Interviewer: What is the target?

Designer: Rpo4, a subunit of DNA-directed RNA polymerase. Structures and binding outcomes here all come from computation, and none is measured.

Interviewer: The target sequence is: MKIIYYKDISVYEAFELLEKRINKNGNIKDGQKKMYEYLKKVSKIDAKKAEEIIERLCKELNLTRTIAVQIVNIMPTHIEELRSILPTDRYFSKEELEKILKILK

The starting minibinder is: NELKDFIKKRIEEAIENGDDKPSFQAVKVVDDDDDEEEEIVLLIPLDAFIEKIEENEELYEKFKKYIFGLLN

Predicted complex (target, then binder):
Amino acid sequence: MKIIYYKDISVYEAFELLEKRINKNGNIKDGQKKMYEYLKKVSKIDAKKAEEIIERLCKELNLTRTIAVQIVNIMPTHIEELRSILPTDRYFSKEELEKILKILK
Amino acid sequence: NELKDFIKKRIEEAIENGDDKPSFQAVKVVDDDDDEEEEIVLLIPLDAFIEKIEENEELYEKFKKYIFGLLN
Repeated sequence: MKIIYYKDISVYEAFELLEKRINKNGNIKDGQKKMYEYLKKVSKIDAKKAEEIIERLCKELNLTRTIAVQIVNIMPTHIEELRSILPTDRYFSKEELEKILKILK
Repeated sequence: NELKDFIKKRIEEAIENGDDKPSFQAVKVVDDDDDEEEEIVLLIPLDAFIEKIEENEELYEKFKKYIFGLLN
């Protein structure tokens, strides 16, 4: 096995990928079964929409992909929740925080 | 092995606790296996390996590189 690349993805894309593999193989191991159950439970939005939001967060707010993915995975609904998942070594204005929340909607 | 079992246990705990917010970071890995690109999904439990990922992104990147070195 030779790894070509790796990439942080949303839990929503992870759910979609695992669902496709299960459908292709029709056979799952116990570890994959638990992973599928978890991802199904936390899946809130479409994987394509999640990726679009991630790209907007990176481009419009200069967030790293890792942080943007974390935001989309959590889907915070108010500023204090959002602040708990943003890096504290960067200042975010109220306007920037509200922009993030609007992009998630 | 021990890493896979640990991750499975953390997933089971998250399901049992009824957490509706993810405590894992998902990573897609694309490999060149058998003339087909294969997509593998890994779930990394954030609080077990990298406390406050938003403050430790450099450590998180090194951890991913280490894990994927083990897969080769």

Where does it sit?

Designer: Its first strand pairs with the target's N-terminal strand, while its helices and second strand cover neighbouring surface, including the helix bearing target Met35 and Tyr38. Residues not marked as the target's belong to the binder.

Interviewer: The first round changes Ala26 to Asn, Glu37 to Phe and Glu55 to Leu. Ala26 pairs with target Ile9 in the first strand, second-strand Glu37 touches target Ile4, and loop residue Glu55 grazes target Thr88. What happens?

Designer: Predicted affinity decreases, and the start remains the running best. No reliable pose emerges, though polar Asn may suit the greasy Ile9 poorly.

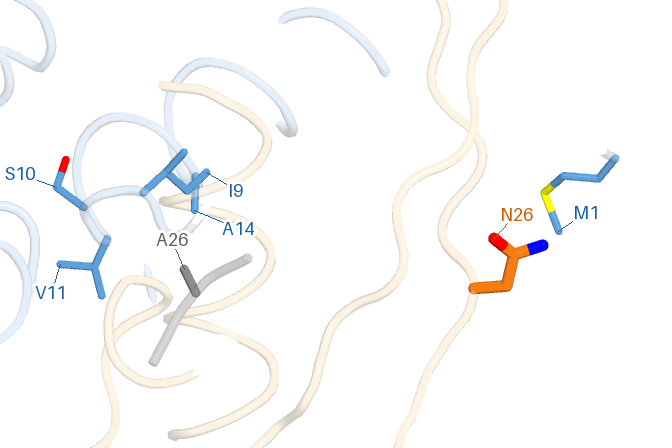
Ala26 to Asn, overlaid on the earlier pose near target Ile9 and Val11, with the old side chain gray, the new orange and target residues blue. In every panel, a dashed line is a polar contact in that particular model; only those that persist from model to model count as bonds in the text.

Interviewer: Next come Ile15 to Glu and Tyr60 to Ser, one in each helix. Ile15 rests against target Tyr38; Tyr60 hydrogen-bonds to target Asp8 and touches Thr66 beyond it.

Designer: Predicted binding is much weaker, with the placement uncertain. Both replacements remove nonpolar surface, a plausible cost.

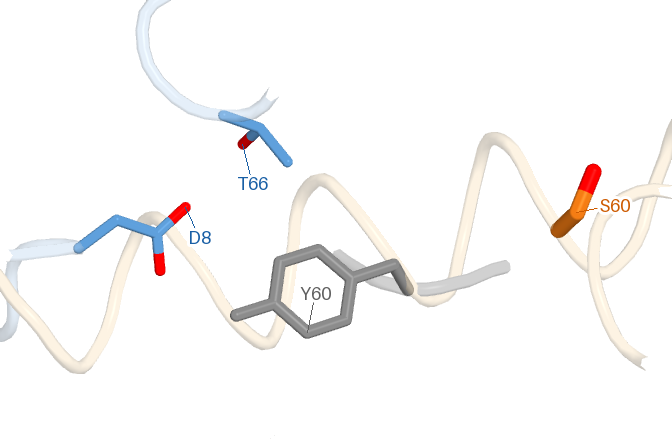
Tyr60 to Ser, overlaid on the earlier pose, with target Asp8 and Thr66.

Interviewer: What about Gln25 to Arg with Val30 to Ile? In the first strand, Gln25 skims target Asp8 and Thr66, while Val30 pairs with target Ile4 and Tyr5.

Designer: That variant underperforms in silico and is dropped. Without a dependable pose, the contacts offer no explanation.

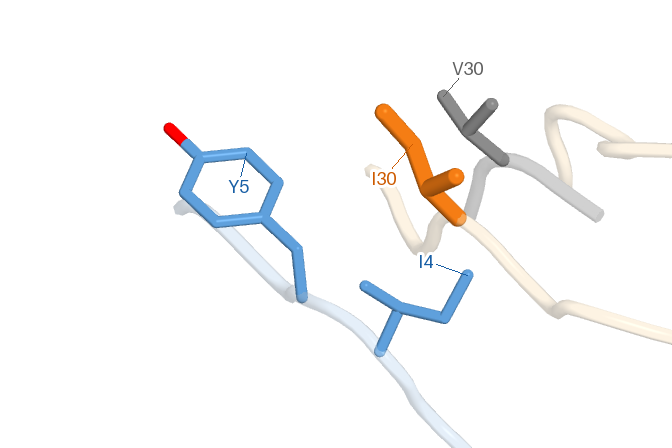
Val30 to Ile beside target Ile4 and Tyr5.

Interviewer: Now Val30 to Ile comes with Asp31 to Phe and Ile50 to Pro. Asp31 touches target Met1; Ile50, in a loop, has no lasting target contact.

Designer: Predicted affinity is much higher, making this the running best. Ile30 preserves the strand pairing, Phe31 reaches both target Met1 and Ile3, and Pro50 stays off the interface. Gln25 also gains hydrogen bonds to target Asp8 and Thr66. An aromatic ring probably suits that nonpolar strand end better than a carboxylate, but no replacement is isolated.

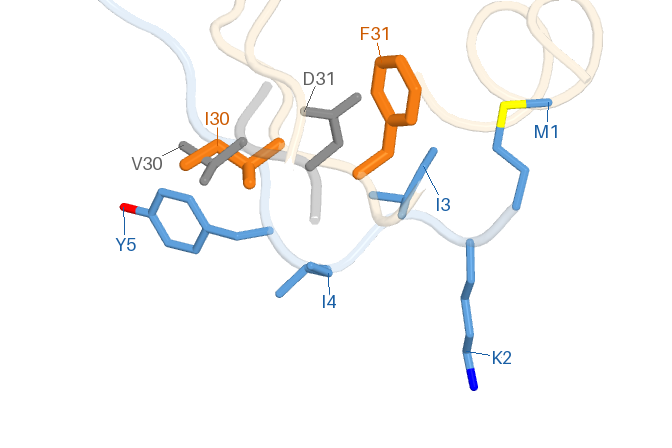
Val30 to Ile and Asp31 to Phe along target Met1 through Tyr5.

Interviewer: This round tries Ala26 to Leu, Asp32 to Glu and Leu43 to Met. Ala26 lies against target Ile9, Asp32 pairs with target Lys2, and second-strand Leu43 meets target Met35 and Leu39.

Designer: The set is predicted to destabilize the complex, so it is discarded. The binder shifts: Leu26 leans on target Val11 instead, Met43 disengages, and Ile11 leaves the target's Tyr38 helix. Glu32 keeps its pairing. Extra bulk at 26 may displace the binder.

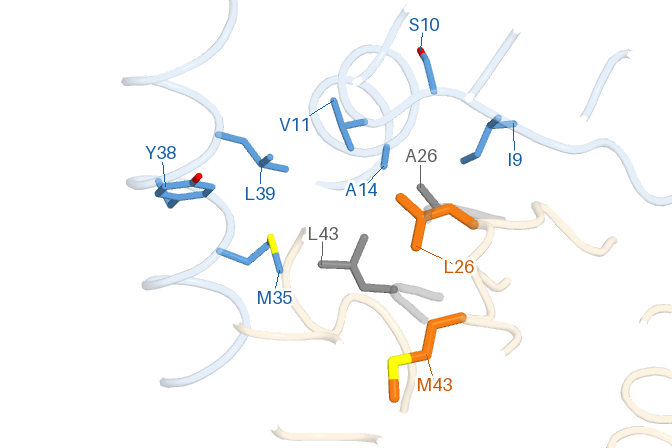
Ala26 to Leu and Leu43 to Met, with target Ile9, Val11, Met35 and Leu39.

Interviewer: And Ile30 to Asn with Phe31 to Asp? Between them they cover target Met1, Ile3, Ile4 and Tyr5.

Designer: Predicted affinity decreases sharply, and no pose is trustworthy. Polar groups likely cover this greasy stretch poorly, and both residues are weak strand formers.

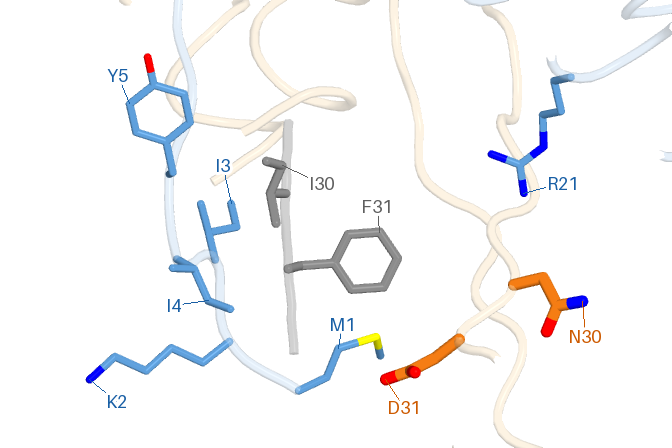
Ile30 to Asn and Phe31 to Asp, overlaid on the earlier pose along target Met1 through Tyr5.

Interviewer: Take Lys21 to Ile and Lys65 to Glu. Lys21, in a loop, forms a salt bridge with target Glu81; Lys65, in the second helix, brushes target Tyr6.

Designer: Predicted binding is weaker than for the running best. Ile21 only grazes target Tyr38 and Ile74, Glu65 makes no persistent contact, and the first helix loses some grip. The missing salt bridge is a plausible cause.

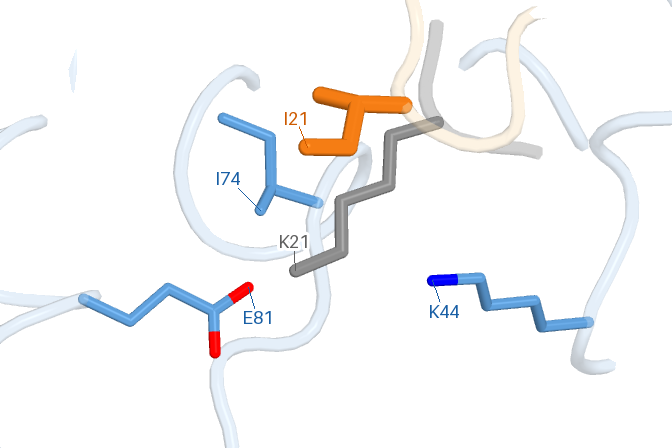
Lys21 to Ile, with target Lys44, Ile74 and Glu81.

Interviewer: Suppose Lys65 to Glu accompanies Ala26 to Ile and Val29 to Leu. Ala26 faces target Ile9, and Val29, in the same strand, contacts target Ile3 and Tyr6.

Designer: This underperforms badly in silico, with no credible pose. Every larger residue tried at 26 has appeared in a losing variant, hinting at limited room, though never as the sole replacement.

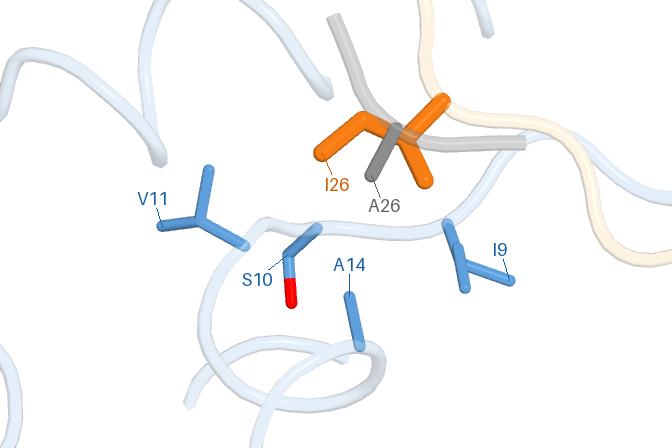
Ala26 to Ile near target Ile9, Ser10, Val11 and Ala14.

Interviewer: How do Phe24 to Tyr, Val29 to Gln and Leu43 to Gln fare? Phe24 opens the first strand against target Tyr38, Val29 meets target Ile3 and Tyr6, and Leu43 meets target Met35 and Leu39.

Designer: Predicted affinity is far lower, and the docking is unresolved. Each replacement adds a polar group at a nonpolar contact, where shedding water would probably be costly.

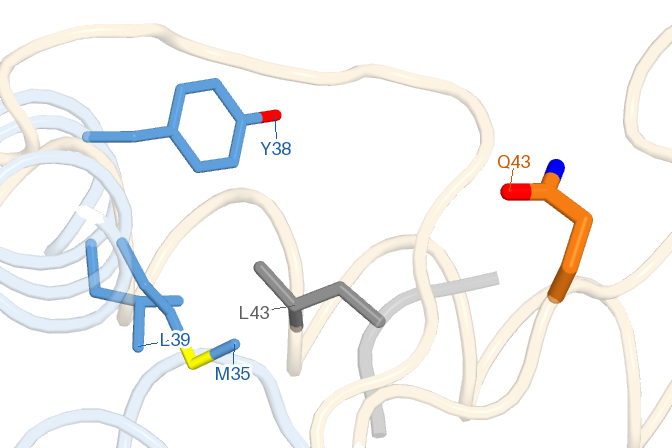
Leu43 to Gln, overlaid on the earlier pose, with target Met35, Tyr38 and Leu39.

Interviewer: Now Gln25 to Arg joins Asp32 to Glu. Gln25 hydrogen-bonds to target Asp8 and the backbone of target Thr66; Asp32 pairs with target Lys2 and touches target Ile4.

Designer: The pair outperforms the running best in silico and takes its place. Arg25 forms a salt bridge with target Asp8, while Glu32 keeps the old contacts. Glu54 gains a hydrogen bond to target Tyr6, although Lys28 loses its bridge to target Glu13 and Phe31 leaves target Ile3. Charge pairing may help, but both replacements appeared in earlier losing variants, so context seems to matter.

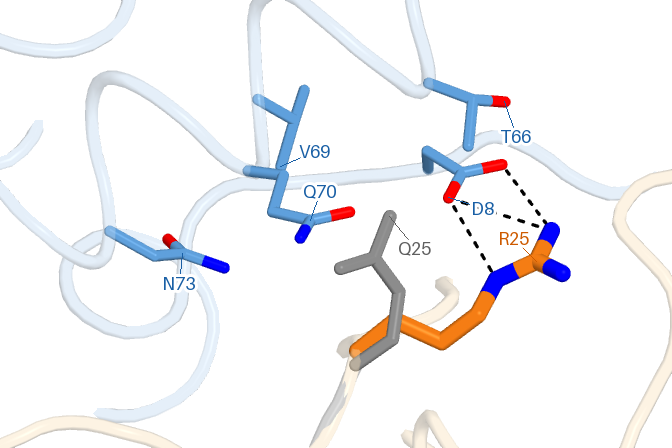
Gln25 to Arg, with target Asp8, Thr66 and Gln70.

Interviewer: What of Phe24 to His and Tyr60 to Leu? Phe24 lies against target Tyr38, and Tyr60 now contacts target Ile3.

Designer: They are predicted to destabilize the complex greatly. His24 scarcely reaches target Tyr38, Leu60 meets target Tyr6 instead, and Pro22 loses target Val42. The smaller, more polar ring may cover the tyrosine poorly, though losing the aromatic at 60 could matter too.

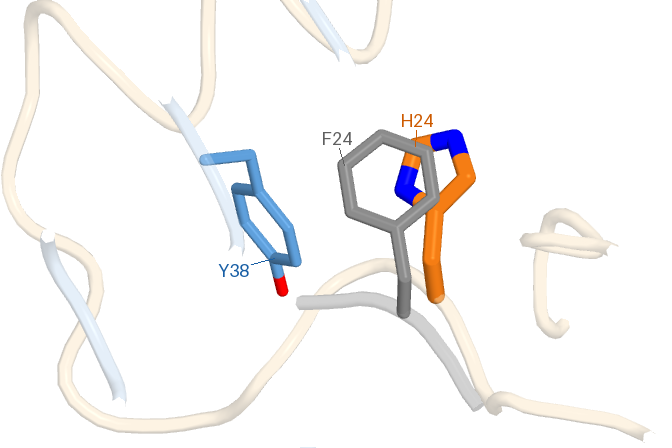
Phe24 to His beside target Tyr38.

Interviewer: Consider Ile30 to Tyr, Phe31 to Tyr and Val41 to Leu. Ile30 touches target Tyr5, Phe31 target Met1, and second-strand Val41 target Ala14, Leu17 and Met35.

Designer: Predicted affinity is lower, so the running best stands. Both tyrosines retain the earlier contacts, but Leu41 loses target Leu17, and Glu39 loses a hydrogen bond to target Arg21. Valine's compact shape may fit better between the target's helices.

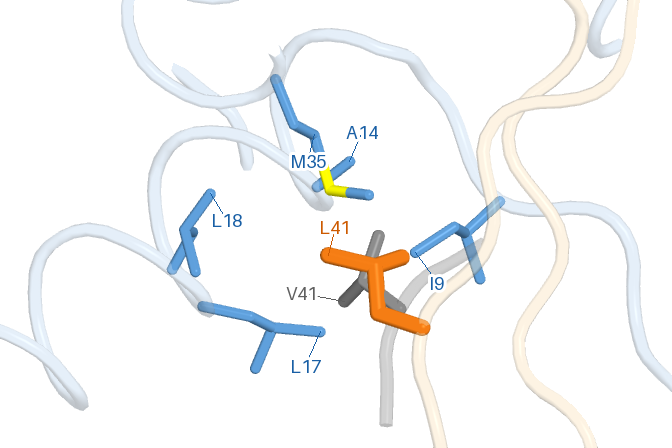
Val41 to Leu among target Ala14, Leu17, Leu18 and Met35.

Interviewer: Then Arg25 to Ile and Ile30 to Asp? Arg25 bridges to target Asp8, and Ile30 pairs with target Ile4 and Tyr5.

Designer: Predicted binding is far weaker, without a settled pose. Ile cannot form the salt bridge, and Asp puts charge against nonpolar neighbours; either could be responsible.

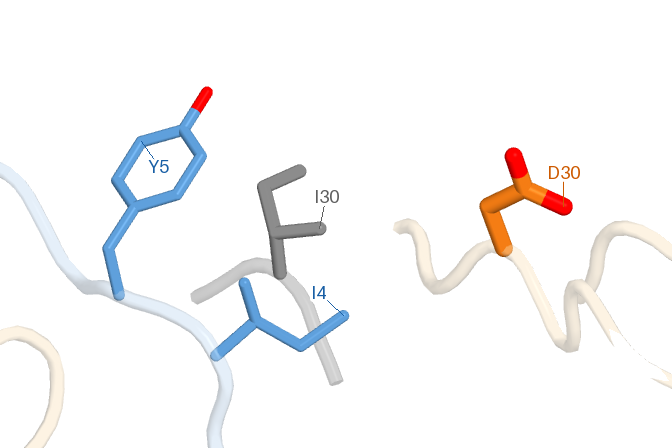
Ile30 to Asp, overlaid on the earlier pose, with target Ile4 and Tyr5.

Interviewer: Another round combines Lys21 to Arg, Val27 to Thr and Leu43 to Lys. Lys21 bridges to target Glu81, first-strand Val27 touches target Tyr6, and Leu43 nestles among target Met35, Tyr38 and Leu39.

Designer: Predicted affinity decreases steeply, and the binder's position is unclear. Arg preserves the charge at 21, so I suspect the other replacements more, especially a lysine in that hydrophobic patch.

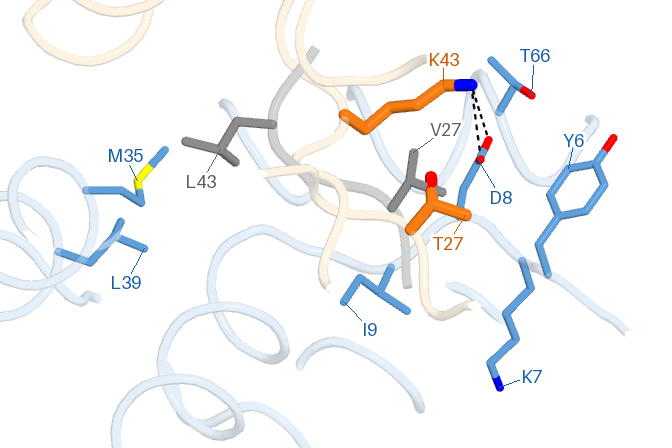
Val27 to Thr and Leu43 to Lys, with target Tyr6, Met35 and Leu39.

Interviewer: What about Lys65 to Glu with Ile67 to Ala, both in the second helix? Lys65 now has no regular partner on the target, while Ile67 touches target Met1 and Ile3.

Designer: They are predicted to stabilize the complex and are carried forward. Neither new residue holds a target contact, but Pro22 gains target Ile74, Asp33 target Met1, and Ile40 target Gln32. Trimming 67 may let the binder settle differently; the contacts don't establish why.

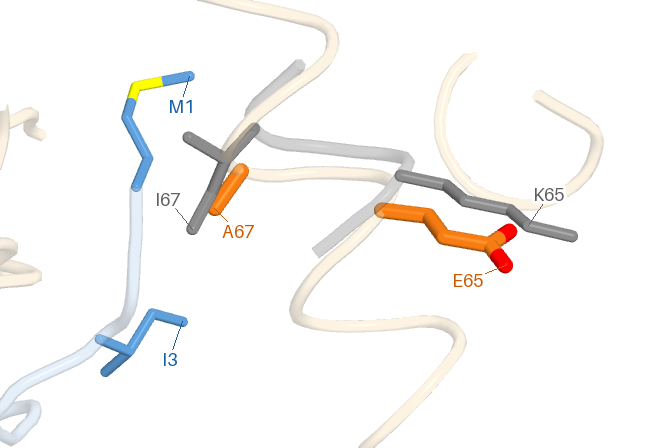
Ile67 to Ala and Lys65 to Glu, with target Met1 and Ile3.

Interviewer: And Glu54 to Ile with Gly69 to Glu? Glu54, in a loop, touches and hydrogen-bonds to target Tyr6; Gly69, in the second helix, is off the interface.

Designer: The variant underperforms heavily in silico. Ile54 still touches target Tyr6 but loses the hydrogen bond, Glu69 finds no partner, and the contacts just gained by Pro22, Asp33 and Ile40 vanish. That bond may help position the loop.

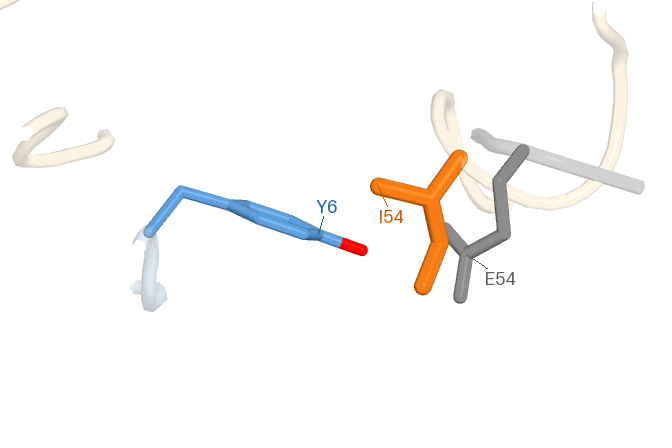
Glu54 to Ile beside target Tyr6.

Interviewer: Which design is best overall?

Designer: The one carrying Arg25, Ile30, Phe31, Glu32, Pro50, Glu65 and Ala67. Its predicted binding is far stronger than the start's, with a confidently modelled interface.

Its sequence is: NELKDFIKKRIEEAIENGDDKPSFRAVKVIFEDDDEEEEIVLLIPLDAFPEKIEENEELYEKFKEYAFGLLN

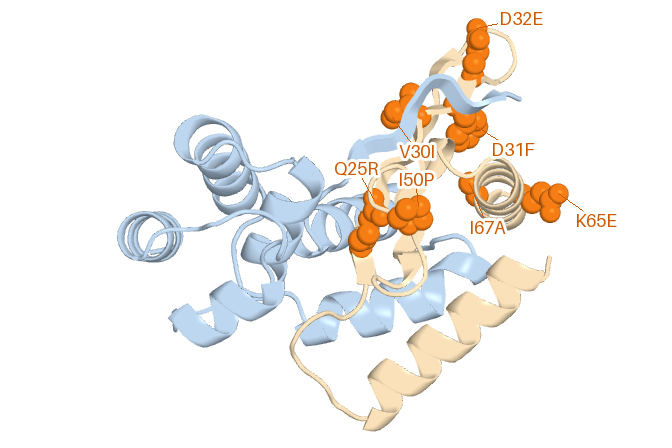
The final complex, target pale blue and binder pale orange, with side chains that differ from the start as orange spheres.

Interviewer: So what does this target want?

Designer: The predictions favor a strand whose backbone, at 26, 28, 30 and 32, pairs with target Lys2 through Ile9. They favor small Ala26 and nonpolar Val27, Val29, Ile30 and Phe31 along it. Ile11, Ile15, Phe24 and Leu43 cover the patch around target Met35 and Tyr38, Val41 fits against target Ala14 and Leu17, and aromatic Tyr60 meets target Tyr6.

Polar side chains are favored where they have partners: Lys21 with target Glu81, Arg25 with target Asp8, and Glu54 with target Tyr6. The predictions argue against bulk at 26, polar or charged groups on the hydrophobic patches, and nonpolar replacements that break those pairings. Since replacements always came in groups, each single-position preference remains an inference.